# Antibody Fv variants against an SgcJ/EcaC family oxidoreductase

The starting design was an antibody Fv modelled against an SgcJ/EcaC family oxidoreductase from Actinomycetes, with its heavy chain supplying most of the interface. All structures and changes in binding were computed, and none was checked by experiment.

Target: MAAQDQKNEETAVLDVVNGVHEAWSKNDADVFVADYLENATATVPGSFMESREQIHGSMTFLFNGPMKGTSASQKVRDVRFPSDETAVVITETGVLIPGESVAPPERTAYATWVLVKQDGHWKLAAYCNSPTVGPGPR

Starting design: VH: QVQLVQSGAEVKKPGASVKVSCKAFGYTLTMSLIHWVRQAPGQGLEWVGWIFFFTGKTRYAQKFQGRVTMTRDTSISTAYMELSRLRSDDTAVYYCARQYTFNSGRRMDYWGQGTMVTVSS VL: DIQMTQSPSSVSASVGDRVTIACQASQSIGKNLNWYQQRPGKAPQLLIYKASNLQSGVPSRFSGSGSGTDFTLTINSLQPEDFATYYCQQGYTNSYTFGGGTKLEIK

Co-folded model of the target and the binder:
Amino acid sequence: MAAQDQKNEETAVLDVVNGVHEAWSKNDADVFVADYLENATATVPGSFMESREQIHGSMTFLFNGPMKGTSASQKVRDVRFPSDETAVVITETGVLIPGESVAPPERTAYATWVLVKQDGHWKLAAYCNSPTVGPGPR
Amino acid sequence: QVQLVQSGAEVKKPGASVKVSCKAFGYTLTMSLIHWVRQAPGQGLEWVGWIFFFTGKTRYAQKFQGRVTMTRDTSISTAYMELSRLRSDDTAVYYCARQYTFNSGRRMDYWGQGTMVTVSS
Amino acid sequence: DIQMTQSPSSVSASVGDRVTIACQASQSIGKNLNWYQQRPGKAPQLLIYKASNLQSGVPSRFSGSGSGTDFTLTINSLQPEDFATYYCQQGYTNSYTFGGGTKLEIK
């Protein structure tokens, strides 16, 4: 991949990741999953979502209930291209309540985003995260 | 080992209020819902409501709307349920139960030991 | 609210028997159905989540199936510790509901 193309692809990939976080802040499950592949997976503690449909259902529940009114923060830590059609993004993500600009450690995670290029568009193939603090006493 | 430990049994008169506590050991409740579920003697399980531990947001069953208040104290990993204007048919064991917010099926995977609340004149 | 109807309300069975317990939702809940076991004098314990997944530590003689409105819990080759009350619970909406329970008694 030429260096110019990689900068263009990095921007395109980050637009997908940022769009997911923007959808969180709007509590919009339809937009949240729009760039996921139909067979995309998401893995978080205690949950393995096996499709875009399952991810959409989980986010619909959360945005209609416990996550209603929350927003998301993110800090991009790494963007890599293992191939011309594969991207890996590492973010530090957080859940914010109204009035917060920074999520505390107990509401943050390191996330891995795997994207593939399909018909000229980057799509999410897999997501996983690991909370920045372990499941111990805090 | 994850444990939810509840406060002890309560005996109350009709019209009073009761506040039950549920303290977590071995886990941080930050990304968890704490449910309250009651069971009258010889009866089934009845969902009372949940509190999202880190925002304090609540959802109550319609039957309890206006009589129940759920709160939490993040500094001591403790959730509370207060039920007011008690009646004799509020006599039950009150359980707390944890749900991690993202878990599959929205399941309650850890339960407290229960708190017996007896309402009698 | 979504109504959850369990049947039967009680069943008598012997050790070694196969038992099936039904749970019906008043509307489609997809696979958002969990099963709990409650032994006498104890708190409920999660048995099966998302219709068919066994919770860690649950014996393989327990299985669950269903989607939409109709769900079943099956216990193969009953053991003495299985005589308890079983509850289904929907997690489809933020207004959770339980079935009325099925008491499994020794014959």

Residues are numbered sequentially along each chain. Heavy Leu33, Trp50, Phe52 and Lys57 gathered around target Pro66, while heavy Phe54 lay against target Val95 and Arg107. In CDR-H3, heavy Tyr100 met target Pro45, and heavy Phe102 reached target Trp24, Val44, Leu62 and Met67. Heavy Arg106, light Asn94 and light Tyr96 shared target Phe61. Each mutant was made from, and compared with, the best design so far, called the incumbent.

(1) Heavy T28D, in CDR-H1, left predicted binding about the same. Threonine had only grazed target Arg138, and aspartate similarly grazed target Pro135. The added charge apparently found no useful partner, and the starting design remained the incumbent.

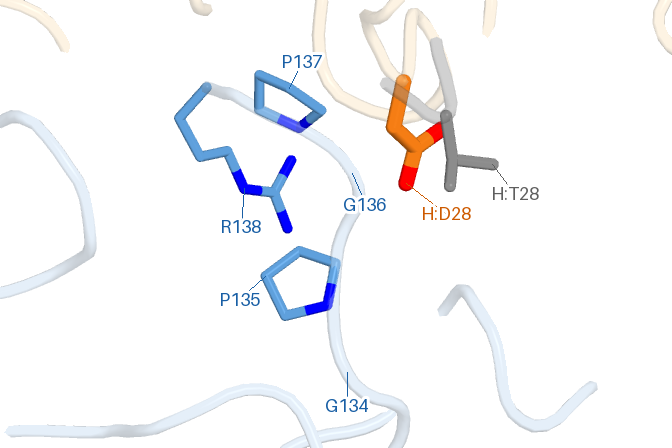
Heavy T28D is shown near target Pro135 and Arg138, with the old side chain gray, the new one orange and target residues blue. These views use one predicted model apiece and draw its polar contacts as dashes; the description keeps to bonds found in a majority of the models.

(2) Heavy R59M, in CDR-H2, was expected neither to help nor to hurt. Arginine had hydrogen-bonded to the backbone of target Asn64, a residue that methionine merely brushed. Heavy Phe102 also lost contact with target Trp24 and Met67. The hydrogen bond seemed dispensable, but the edit offered no gain and was not kept.

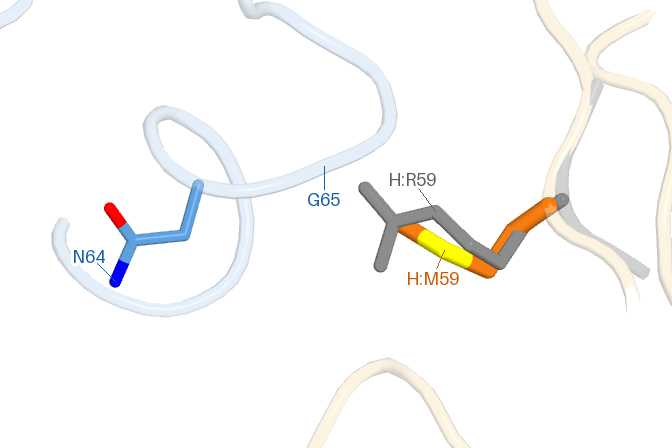
Heavy R59M is shown beside target Asn64 and Gly65.

(3) Heavy W50L, in CDR-H2, gave a far poorer predicted binder. Tryptophan had rested against target Gly65 and Pro66, and the mutant could not be placed reliably on the target, so its contacts were unknown. A broad aromatic ring suits a proline and the exposed backbone of a glycine, and leucine probably could not replace that surface. Tryptophan stayed.

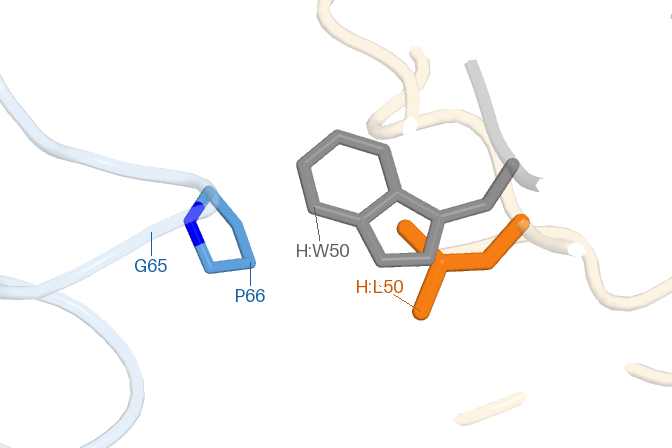
Heavy W50L is shown with target Gly65 and Pro66.

(4) With heavy L33F, in CDR-H1, computed binding held level. Both side chains lay against target Pro66. Elsewhere, heavy Phe54 gained target Met67 and Thr70, and heavy Thr55 formed a hydrogen bond to the target Pro66 backbone. However, heavy Trp50 lost target Gly65, and heavy Phe102 lost target Trp24 and Met67. These changes may have cancelled out, and leucine was retained.

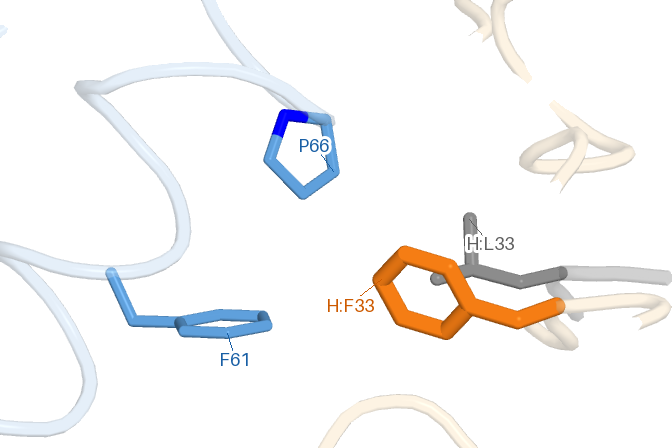
Heavy L33F is shown with target Phe61 and Pro66.

(5) Heavy R106N, in CDR-H3, was predicted to strengthen binding, and the mutant became the incumbent. Asparagine kept arginine's contact with target Phe61 but gave up its hydrogen bond to the target Gly57 backbone. The Fv shifted: heavy Tyr100 gained a hydrogen bond to the target Pro45 backbone, and heavy Thr101 met target Leu62. Meanwhile, heavy Thr30 left target Glu106, and heavy Phe102 left target Trp24 and Met67. The benefit may have come from this new seating more than from asparagine's own contact.

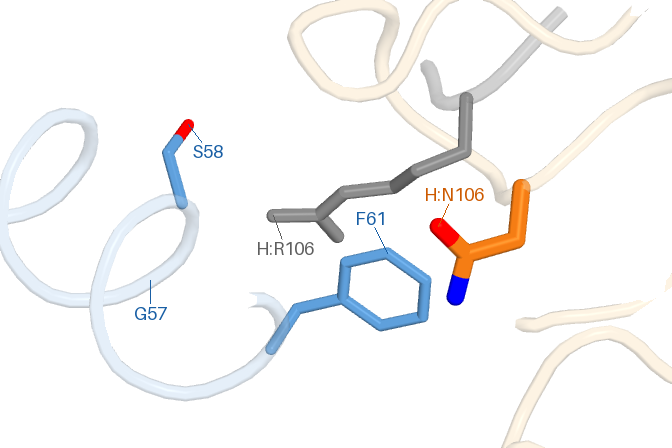
Heavy R106N is shown beside target Gly57, Ser58 and Phe61.

(6) Heavy Y100N, also in CDR-H3, raised computed binding and was carried forward. Tyrosine had covered target Pro45 and Gly46 and hydrogen-bonded to the proline's backbone, whereas asparagine bonded to the glycine's backbone. Heavy Leu33 gained target Phe61, and heavy Lys57 exchanged its packing against target Gly65 for a hydrogen bond to that residue's backbone. The backbone hydrogen bond of heavy Phe102 moved from target Ser47 to Ser58. A compact polar side chain plausibly suited this target loop while letting nearby residues settle.

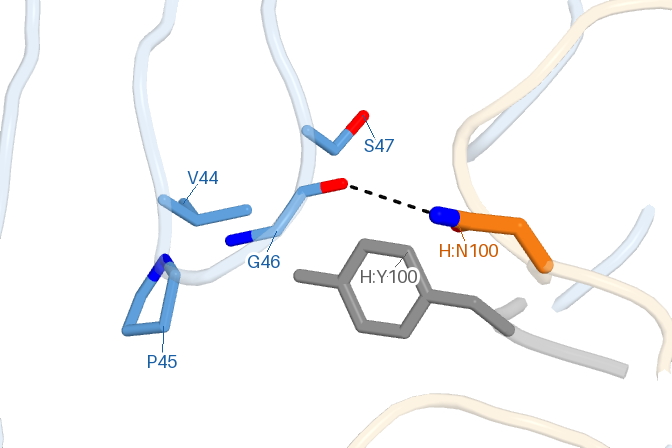
Heavy Y100N is shown with target Val44, Pro45, Gly46 and Ser47.

(7) The heavy M31Y mutant was predicted to bind more tightly and replaced the incumbent. This CDR-H1 methionine had by then come to lie against target Met67. Tyrosine instead engaged target Val44 and Pro45, with no contact changes elsewhere. Covering this nonpolar patch was a likely source of the gain, especially as the previous edit had taken an aromatic ring away from the proline.

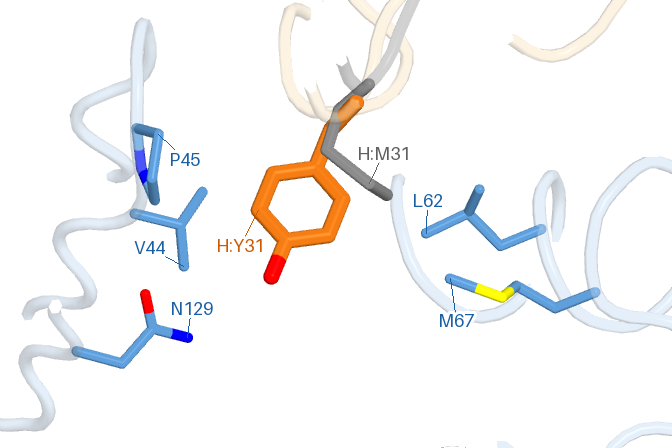
Heavy M31Y is shown among target Val44, Pro45, Leu62 and Met67.

(8) Heavy Y31L made little difference to predicted binding. Leucine reached target Val44 and Pro45 just as tyrosine had, suggesting that nonpolar contact with this patch mattered more than a ring or hydroxyl. The incumbent kept tyrosine.

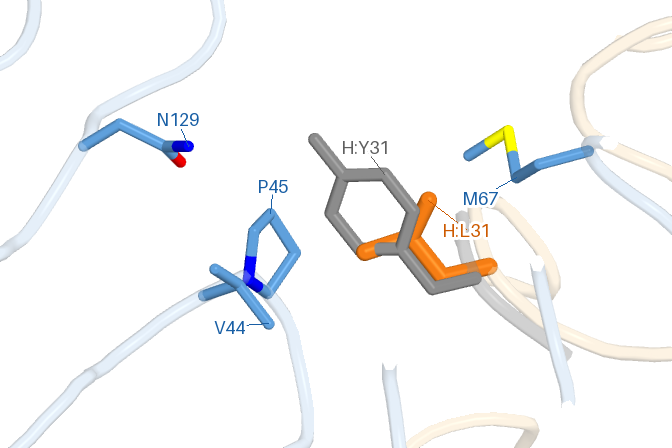
Heavy Y31L is shown with target Val44, Pro45 and Met67.

(9) Heavy N106R, which restored the starting residue, left computed binding essentially unchanged. Both side chains leaned on target Phe61, and arginine did not recover its hydrogen bond to target Gly57. Asparagine stayed, but its earlier advantage appeared to depend on context, since it was no longer evident with heavy Asn100 and Tyr31 in place.

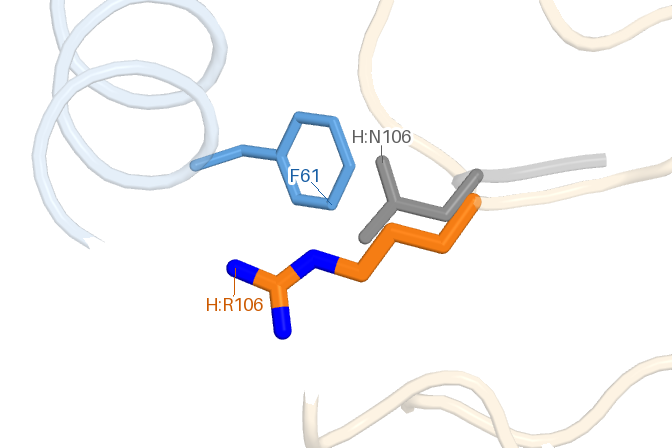
Heavy N106R is shown beside target Phe61.

(10) Heavy Y31H produced a comparable predicted binder and was not adopted. Histidine kept tyrosine's contact with target Pro45 but not that with Val44. Tyrosine, leucine and histidine all reached the proline, whereas methionine had not, so it was probably the more important partner.

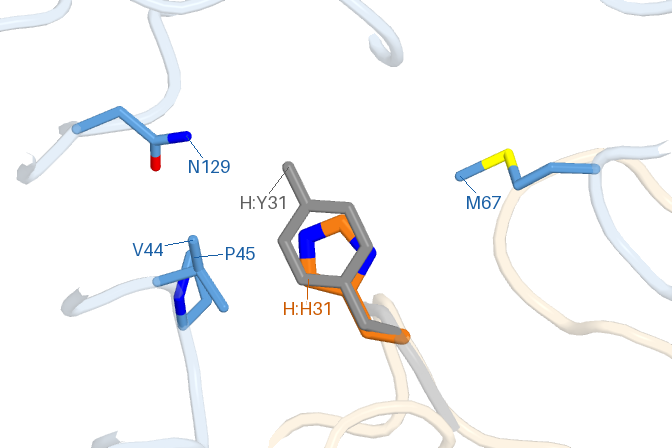
Heavy Y31H is shown with target Val44, Pro45 and Asn129.

(11) Heavy T30W, in CDR-H1, was expected to have little effect on binding. Threonine had only skimmed target Pro45, while tryptophan spread across target Pro45, Pro131 and Pro135, and heavy Thr28 also gained target Pro135. The contacts did not explain why this larger footprint brought no benefit. The incumbent stood.

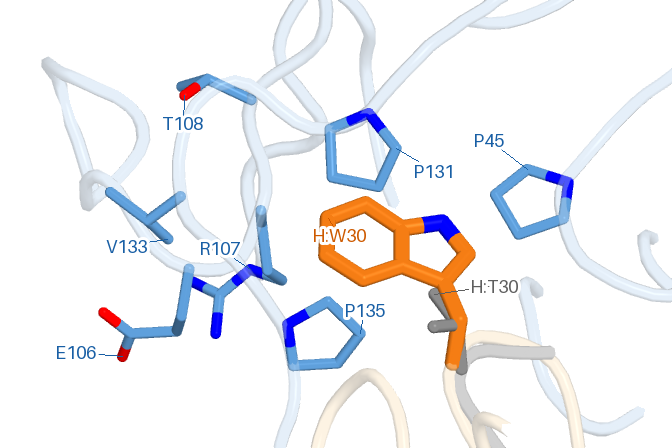
Heavy T30W is shown near target Pro45, Pro131 and Pro135.

(12) Computed binding hardly moved with heavy T28N. In the incumbent, threonine sat against target Pro45, whereas asparagine made only glancing contact with target Pro45 and Pro135. The threonine contact therefore seemed to contribute little, and the edit was set aside.

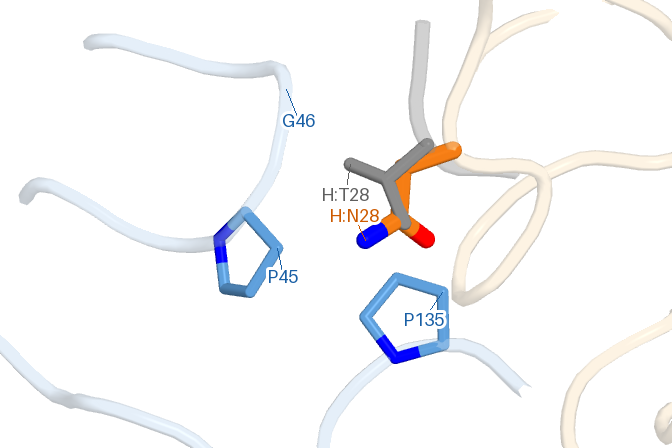
Heavy T28N is shown with target Pro45, Gly46 and Pro135.

(13) Heavy K57S, in CDR-H2, was predicted neither to strengthen nor to weaken binding. Lysine had lain along target Pro66 and hydrogen-bonded to the backbone at target Gly65 and Lys68. Serine bonded to the target Pro66 backbone instead, which may have compensated by holding the same loop at another point. Lysine was retained.

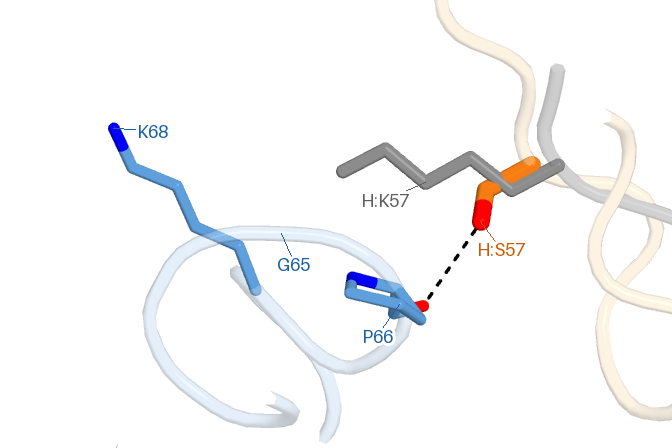
Heavy K57S is shown beside target Gly65, Pro66 and Lys68.

(14) Heavy T28D, now made in the updated incumbent, again left predicted binding level and was not kept. Like asparagine, aspartate traded threonine's contact with target Pro45 for a faint touch on that residue and target Pro135. This position appeared to accept small polar side chains with or without a negative charge.

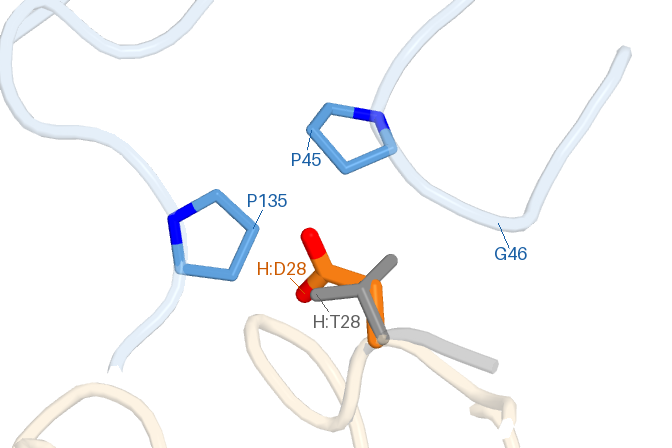
Heavy T28D is shown near target Pro45, Gly46 and Pro135.

(15) Heavy F54M, in CDR-H2, was predicted to weaken binding sharply and was rejected. Methionine contacted the same target residues as phenylalanine: Met67, Val95 and Arg107. Heavy Lys57 gained packing against target Gly65 but lost its hydrogen bond to the target Lys68 backbone, and light Asn94 lost its bond to the target Asn64 backbone. These changes did not clearly account for so large a drop. A rigid, flat ring may have filled the site and steadied the interface better than a flexible chain.

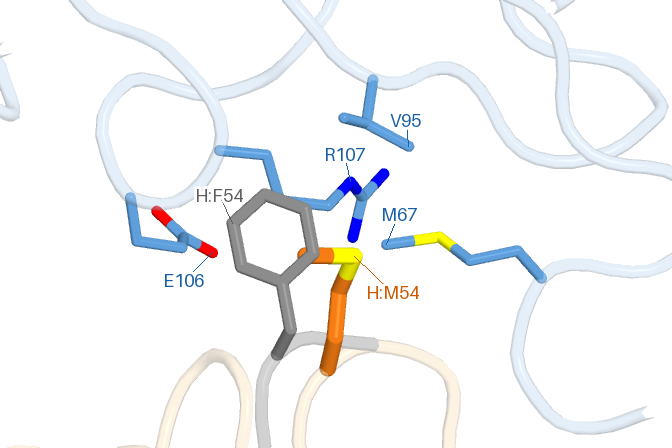
Heavy F54M is shown among target Met67, Val95, Glu106 and Arg107.

The best design overall was mutant 7, which carried heavy M31Y, Y100N and R106N with an unchanged light chain. It was a far better predicted binder than the starting design, and its interface was modelled with confidence.

Final design: VH: QVQLVQSGAEVKKPGASVKVSCKAFGYTLTYSLIHWVRQAPGQGLEWVGWIFFFTGKTRYAQKFQGRVTMTRDTSISTAYMELSRLRSDDTAVYYCARQNTFNSGNRMDYWGQGTMVTVSS VL: DIQMTQSPSSVSASVGDRVTIACQASQSIGKNLNWYQQRPGKAPQLLIYKASNLQSGVPSRFSGSGSGTDFTLTINSLQPEDFATYYCQQGYTNSYTFGGGTKLEIK

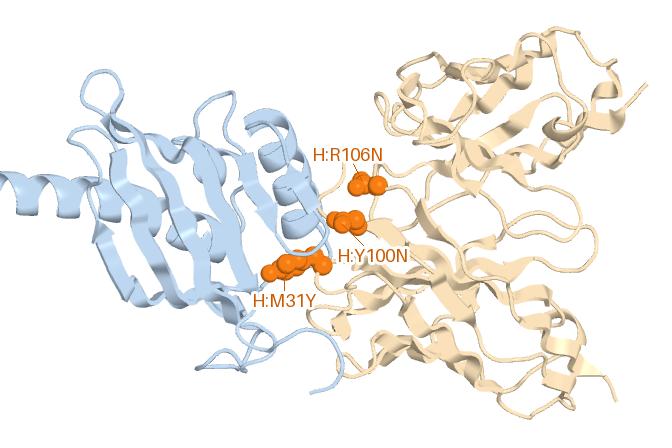
The whole final complex is shown with the target pale blue, the Fv pale orange and the side chains from heavy M31Y, Y100N and R106N as orange spheres.

Taken together, the predictions favored a binder that covered the target's Pro45 and Pro66 loops and the helical Phe61 and Leu62, pairing nonpolar contact with hydrogen bonds to loop backbone. The clearest preferences were for aromatic side chains at heavy Trp50, against target Pro66, and heavy Phe54, against target Met67, Val95 and Arg107. At the Pro45 loop, they favored a compact hydrogen-bonding asparagine at heavy position 100 and a side chain able to reach the proline at heavy position 31, where tyrosine, leucine and histidine served similarly. Heavy position 106 ultimately accepted asparagine or arginine against target Phe61. Heavy Phe52, Thr55, Thr101 and Phe102 and light Asn94 also formed part of the final interface, but their requirements were not tested.

The changes to avoid were replacing heavy Trp50 with leucine or heavy Phe54 with methionine, since hydrophobic character alone did not preserve predicted binding. The edits tried at heavy positions 28, 30, 33, 57 and 59 were tolerated but brought no computed gain, even when they added contacts.